# Shaping a minibinder against a TusA-like sulfurtransferase

An exposed cysteine, followed by a proline in a loop, marks the binding site on this TusA-like sulfurtransferase from Gammaproteobacteria. Beside it, two target helices present a mix of hydrophobic and charged side chains.

Target sequence: MTDQSEASQEVHQIDAVGLVCPLPILRFKKRIQGLPSGTQVEFLADDPTGRRDLQALCEITGHRIEWIREEGAGVIRYRICLA

Starting binder, 94 residues: PSMADRFIVRMIKSLSINMAREGARHPEKFSEDEARQMVRGLINLFMSEKNPRRARRVAKSALRRNKGDIEAQLSPTEREYYRIIYRLFKELLQ

This is the structural model for those sequences.
């Protein structure tokens, strides 16, 4: 168990595995609605073209992708700091 | 074209192709009301940009200019569903 239960809320998990464009982006946008600037999000997706779409969205909105990690089986985890 | 413009074009093309293919593949599950909700969701994403009036103009242009390329990627049956999706985009982008 993490020592930061309240911090777990600050690192929001968004699972978009199995979704294809544009559904991962729509889920991301819906799930971050209302979250404050600086909130940490971890976004999971396995859409092979989705990296470019997420990068474009983040550049447009000001969200910052802090790191990208391959999780195996085509799944990518993105750590994003919300603008 | 800006990165925002290219994003809008990609999203319209991807939703159009994927929904048209899904409709043709499972016609008994196709619902125009659900398709409308999906198109509205994508348009709402575009309108959350800092310049929503420009985003709307870009989306309208993308819809028109890419119709031929989208249709070229679809079977005749899939094009029947695409015509519905295209109409929904036109209605909701007005």
């Amino acid at each position: 168990m993490t020592d930061q239960s309240e911090a777990s809320q600050e690192v929001h998990q968004i699972d978009a595995v199995g979704l294809v464009c544009p559904l991962p982006i729509l889920r991301f946008k819906k799930r971050i609605q209302g979250l404050p600037s600086g909130t940490q999000v971890e976004f999971l997706a396995d859409d092979p073209t989705g990296r470019r779409d997420l990068q474009a969205l983040c550049e447009i909105t000001g969200h910052r992708i802090e790191w990208i990690r391959e999780e195996g089986a085509g799944v990518i985890r993105y750590r994003i700091c919300l603008a | 074209p800006s990165m925002a413009d290219r994003f809008i074009v990609r999203m319209i093309k991807s939703l159009s192709i994927n929904m048209a293919r899904e409709g043709a593949r499972h016609p008994e599950k196709f619902s125009e009301d659900e398709a409308r909700q999906m198109v509205r969701g994508l348009i709402n994403l575009f309108m959350s940009e800092k310049n929503p009036r420009r985003a709307r103009r870009v989306a309208k242009s993308a819809l028109r200019r890419n119709k031929g390329d989208i249709e070229a990627q679809l079977s005749p049956t899939e094009r029947e569903y695409y015509r519905i999706i295209y109409r929904l985009f036109k209605e909701l982008l007005q």

The binder's first helix runs from target A56, E59 and I60, past D53, to the loop carrying C21 and P22. Its second helix lies against target P22, L23, L26 and K29. Every gain, loss or neutral effect described here is a computational estimate, as is every structure, and none is a measurement.

## Helix 1 and helix 2 against the target's helices

The first design carries M3→V in helix 1, and its predicted affinity is higher. Valine rests against target A56 and E59 just as methionine does, so the benefit may come from covering the same patch with a less flexible side chain. This becomes the current lead.

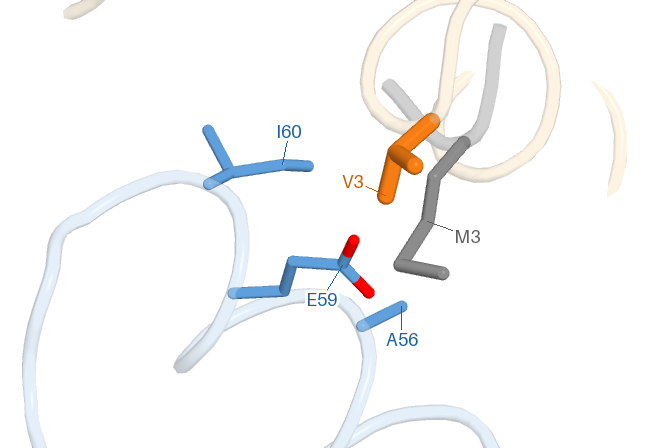
M3→V near target A56, E59 and I60, with the old side chain gray, the new one orange and target residues blue. Dashes in these pictures mark polar contacts in a single prediction; the text counts only contacts that most of the models share.

At the same position, V3→R is predicted to diminish binding. Arginine forms a salt bridge with target E59 but gives up A56, suggesting that the charge pair cannot replace compact nonpolar packing. Valine stays.

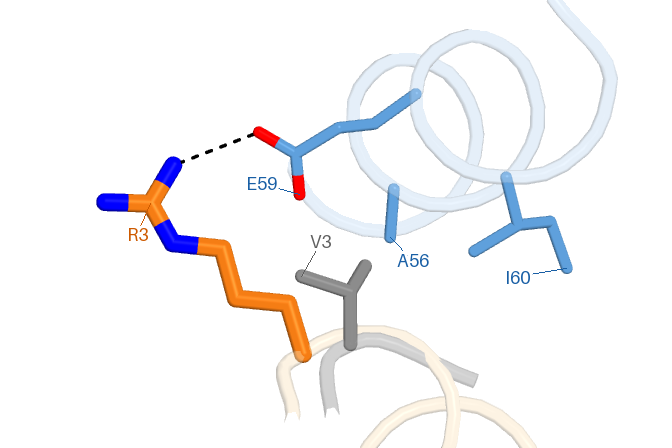
V3→R beside target A56, E59 and I60.

In helix 2, L45→Y is expected to reduce affinity. Tyrosine keeps leucine's contact with target K29 and also reaches L57, but its bulk or its hydroxyl may fit poorly there. The current lead keeps leucine.

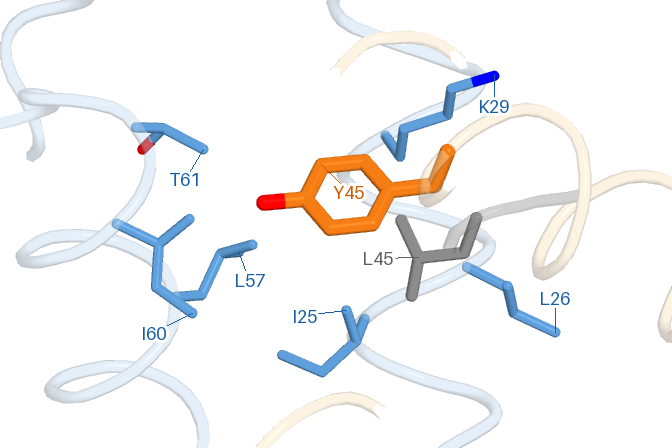
L45→Y among target I25, L26, K29, L57, I60 and T61.

With V3→A, predicted affinity is lower. Alanine only grazes target A56 and E59, and is probably too small to fill the space valine occupies.

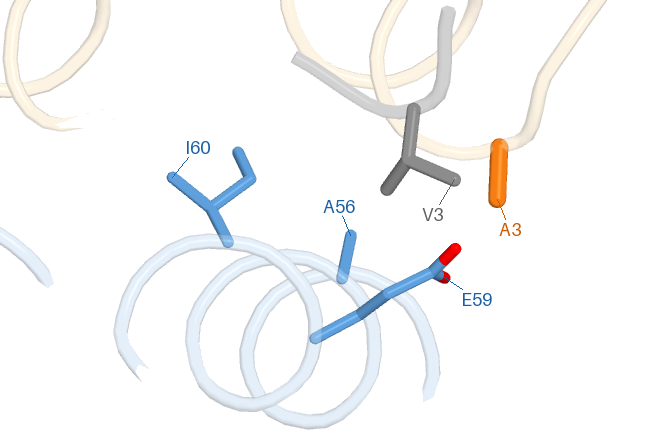
V3→A facing target A56, E59 and I60.

Further along helix 1, R10→S is predicted to boost binding. Arginine makes a salt bridge with target D53 but also lies against the positively charged R52. Serine hydrogen-bonds to D53 instead, plausibly keeping a polar partner while relieving repulsion. The mutation is carried forward.

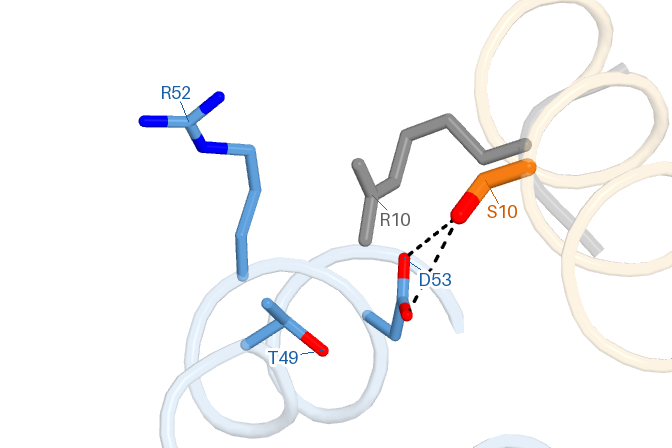
R10→S near target T49, R52 and D53.

L42→F, in helix 2, is predicted to be severely damaging. Leucine sits against target L26, whereas with phenylalanine the complex cannot be modelled reliably. The ring may be too large, though there is no dependable structure to confirm that.

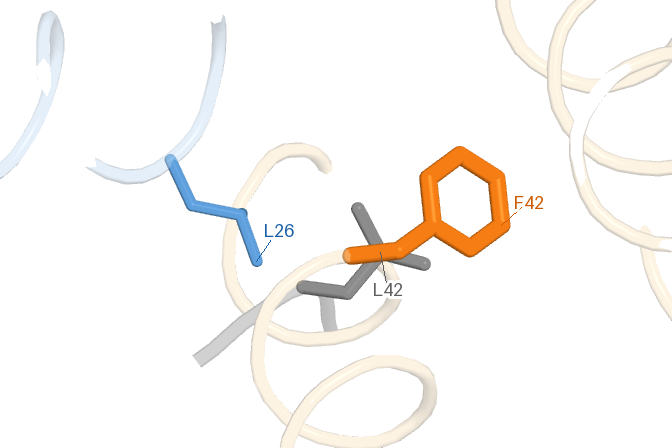
L42→F next to target L26.

Predicted affinity is far lower for R6→K in helix 1. Arginine lies near the like charge of target R52, and lysine makes no consistent contact with the target. These contacts do not explain so large a loss. The binder keeps R6.

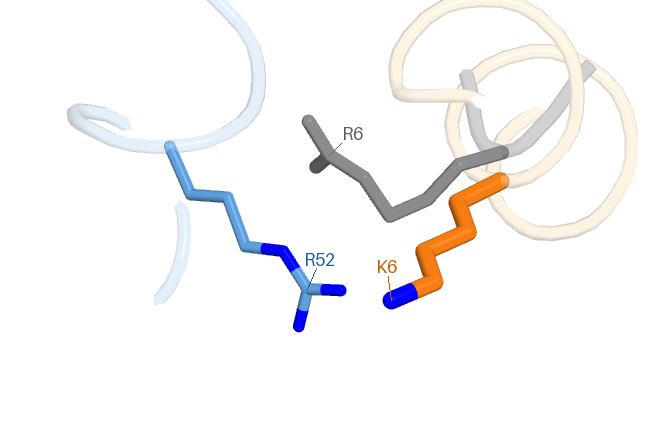
R6→K shown with target R52.

## Around target L26 and the cysteine loop

The helix 2 mutation M38→T is predicted to be advantageous. Methionine leans on target L23, while threonine only brushes L23 and L26. Lighter contact does not itself explain a gain, although a short side chain may cost less to hold in place. T38 joins the current lead.

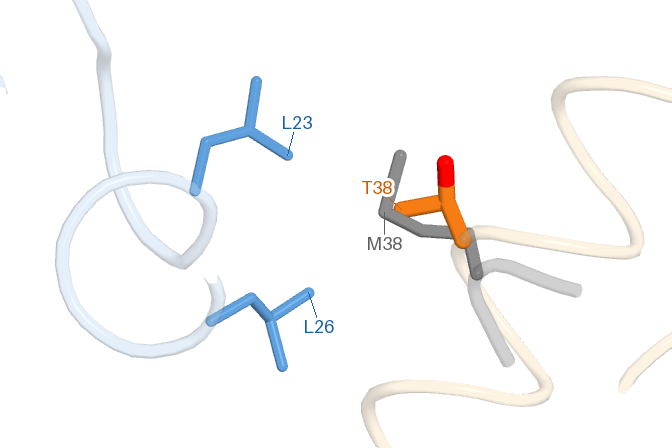
M38→T beside target L23 and L26.

One turn along, G41→D is expected to enhance affinity. Glycine scarcely reaches target L26, but aspartate settles against it, while binder F7 loses contact with target D53. The added packing may help, and a negative charge may suit a target helix bearing K29 and K30, though no salt bridge appears. D41 is kept.

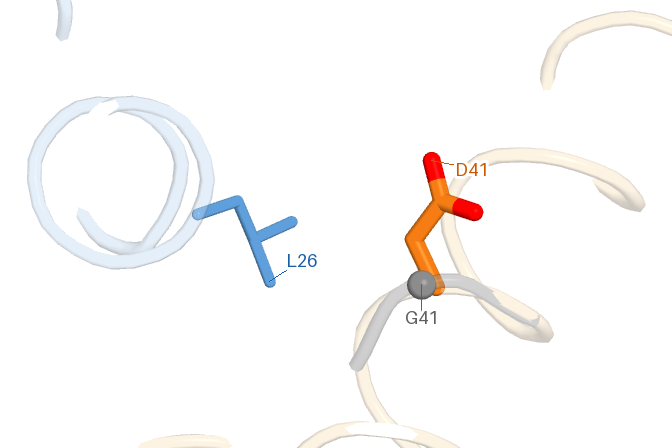
G41→D next to target L26.

D41→Y is predicted to diminish binding sharply. Tyrosine retains target L26, reaches K30 and hydrogen-bonds to its backbone. Elsewhere, binder F7 gains target I25 and D53, but binder M11 loses target C21 and binder L45 loses target L26. The large ring seems to shift the interface at a cost that its new contacts do not repay.

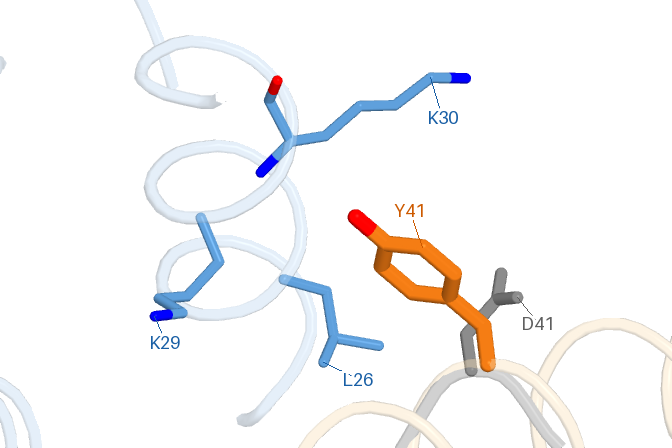
D41→Y near target L26, K29 and K30.

Back in helix 1, L15→E is expected to reduce affinity greatly. Leucine covers target P22, and the glutamate design yields no trustworthy bound arrangement. A likely reason is the cost of stripping water from a charge to place it against proline's nonpolar ring.

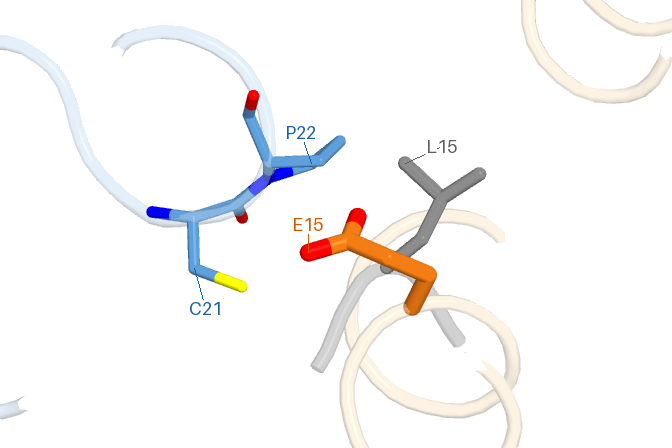
L15→E by target C21 and P22.

## The rim near target E59 and K29

Predicted affinity is lower with V3→N. In the current lead, valine contacts target A56, E59 and I60. Asparagine trades these for a hydrogen bond to E59, and binder M11 loses target P22. As with arginine, a polar link appears to be worth less here than hydrophobic fit.

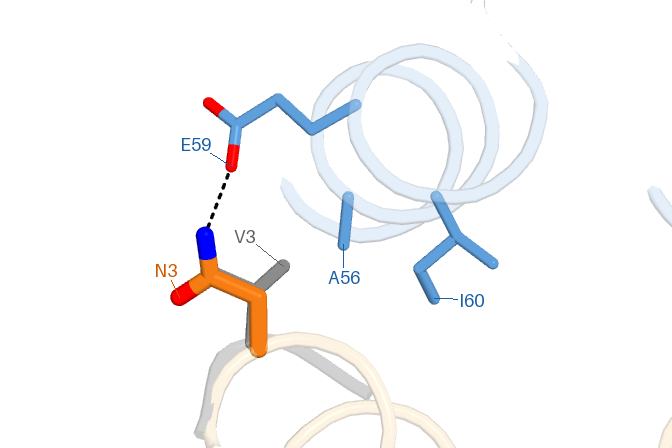
V3→N alongside target A56, E59 and I60.

D41→E is predicted to be tolerated, with little change either way. Both acids lie against target L26, and binder F7 regains target D53. The position apparently accepts either length of acidic side chain, and the current lead retains aspartate.

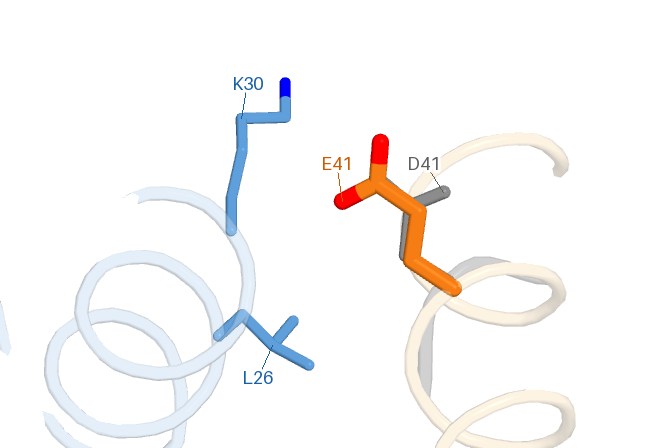
D41→E near target L26 and K30.

At the end of helix 2, S48→A leaves predicted affinity about the same. Serine only skims target K29 and alanine has no lasting partner, so there is probably little to lose. Binder F7 again picks up target D53, but the mutation is not adopted.

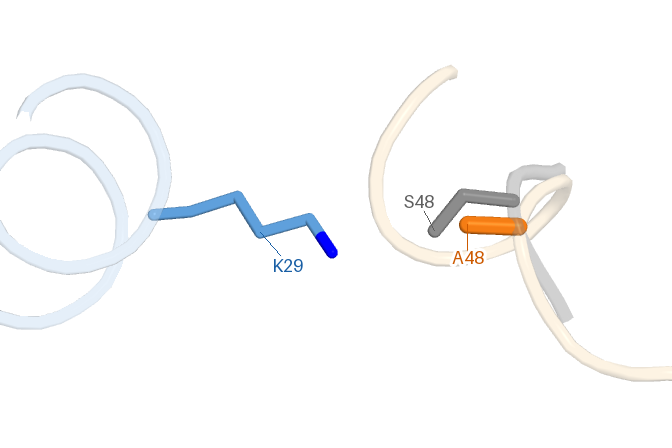
S48→A shown with target K29.

## Across the site, from target C21 to I60 and K29

M11→L, in helix 1, is predicted to be damaging. Methionine spans target C21, P22 and D53, whereas leucine holds only D53. The shorter, branched side chain seems unable to reach the cysteine loop, despite being similarly hydrophobic.

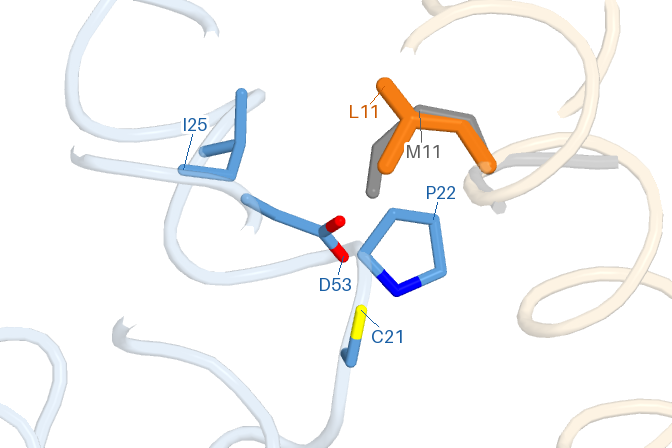
M11→L among target C21, P22, I25 and D53.

In the loop after helix 2, E49→F is predicted to boost binding. Glutamate hardly meets target I60, while phenylalanine lies against both L57 and I60. Binder L45 shifts from target L26 to L57, and binder S10 loses its hydrogen bond to target D53. Covering the hydrophobic patch appears to outweigh those losses, and this design becomes the current lead.

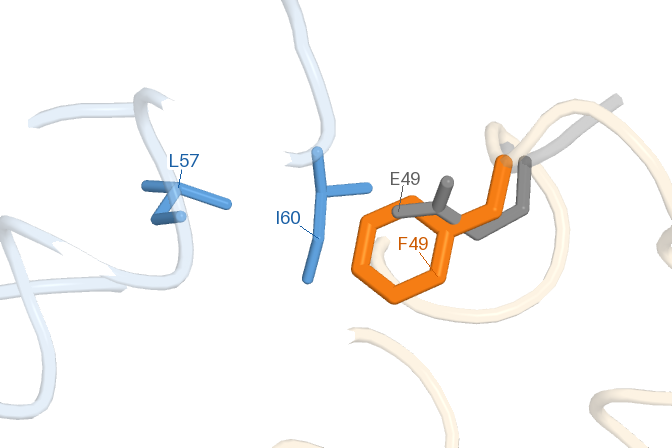
E49→F beside target L57 and I60.

With N44→D in helix 2, predicted affinity is essentially unchanged. Asparagine makes only glancing contact with target K29, and aspartate forms no persistent interaction, despite carrying the opposite charge to that lysine. The binder keeps N44.

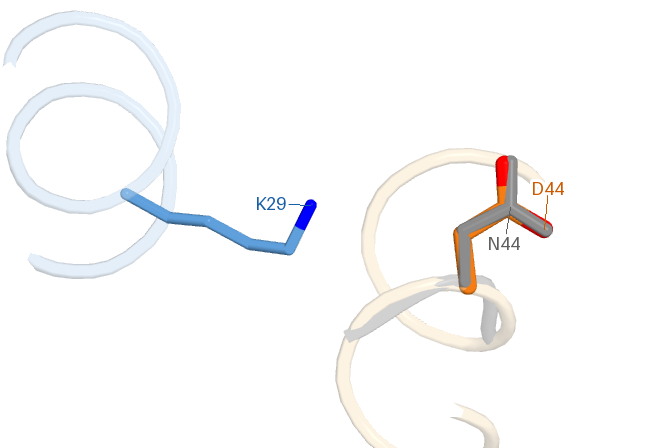
N44→D near target K29.

## The interface as a whole

The best design carries M3→V + R10→S + M38→T + G41→D + E49→F. Its predicted affinity is far higher than that of the starting binder, and its interface is modelled with confidence.

Final sequence: PSVADRFIVSMIKSLSINMAREGARHPEKFSEDEARQTVRDLINLFMSFKNPRRARRVAKSALRRNKGDIEAQLSPTEREYYRIIYRLFKELLQ

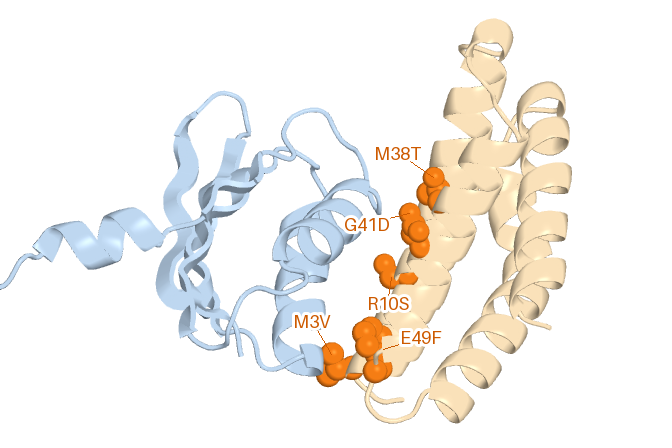
The final complex, with the target pale blue, the binder pale orange and side chains that differ from the start as orange spheres.

The predictions favor hydrophobic cover over target A56, L57 and I60, supplied by binder V3, A4, F7, L45 and F49. Position 3 does best with compact valine, ahead of longer, smaller or polar alternatives, while position 49 prefers an aromatic ring to an acid. At the target's cysteine loop, the models favor methionine's reach at binder position 11 and nonpolar leucine at 15. Binder S14 and N18 also contact this loop, the latter through a hydrogen bond to the target backbone, but like A4 and F7 they are not varied here.

Against target L26, the preferred binder residues are leucine at 42 and either acid at 41. Small polar side chains are favored at binder positions 10 and 38, and arginine over lysine at 6, for reasons the contacts leave unclear. Positions 44 and 48 accept the modest changes tried.

The predictions argue against aromatic rings at binder positions 41, 42 and 45, against an acid facing target P22, and against trading well-fitted packing for a salt bridge or hydrogen bond to target E59.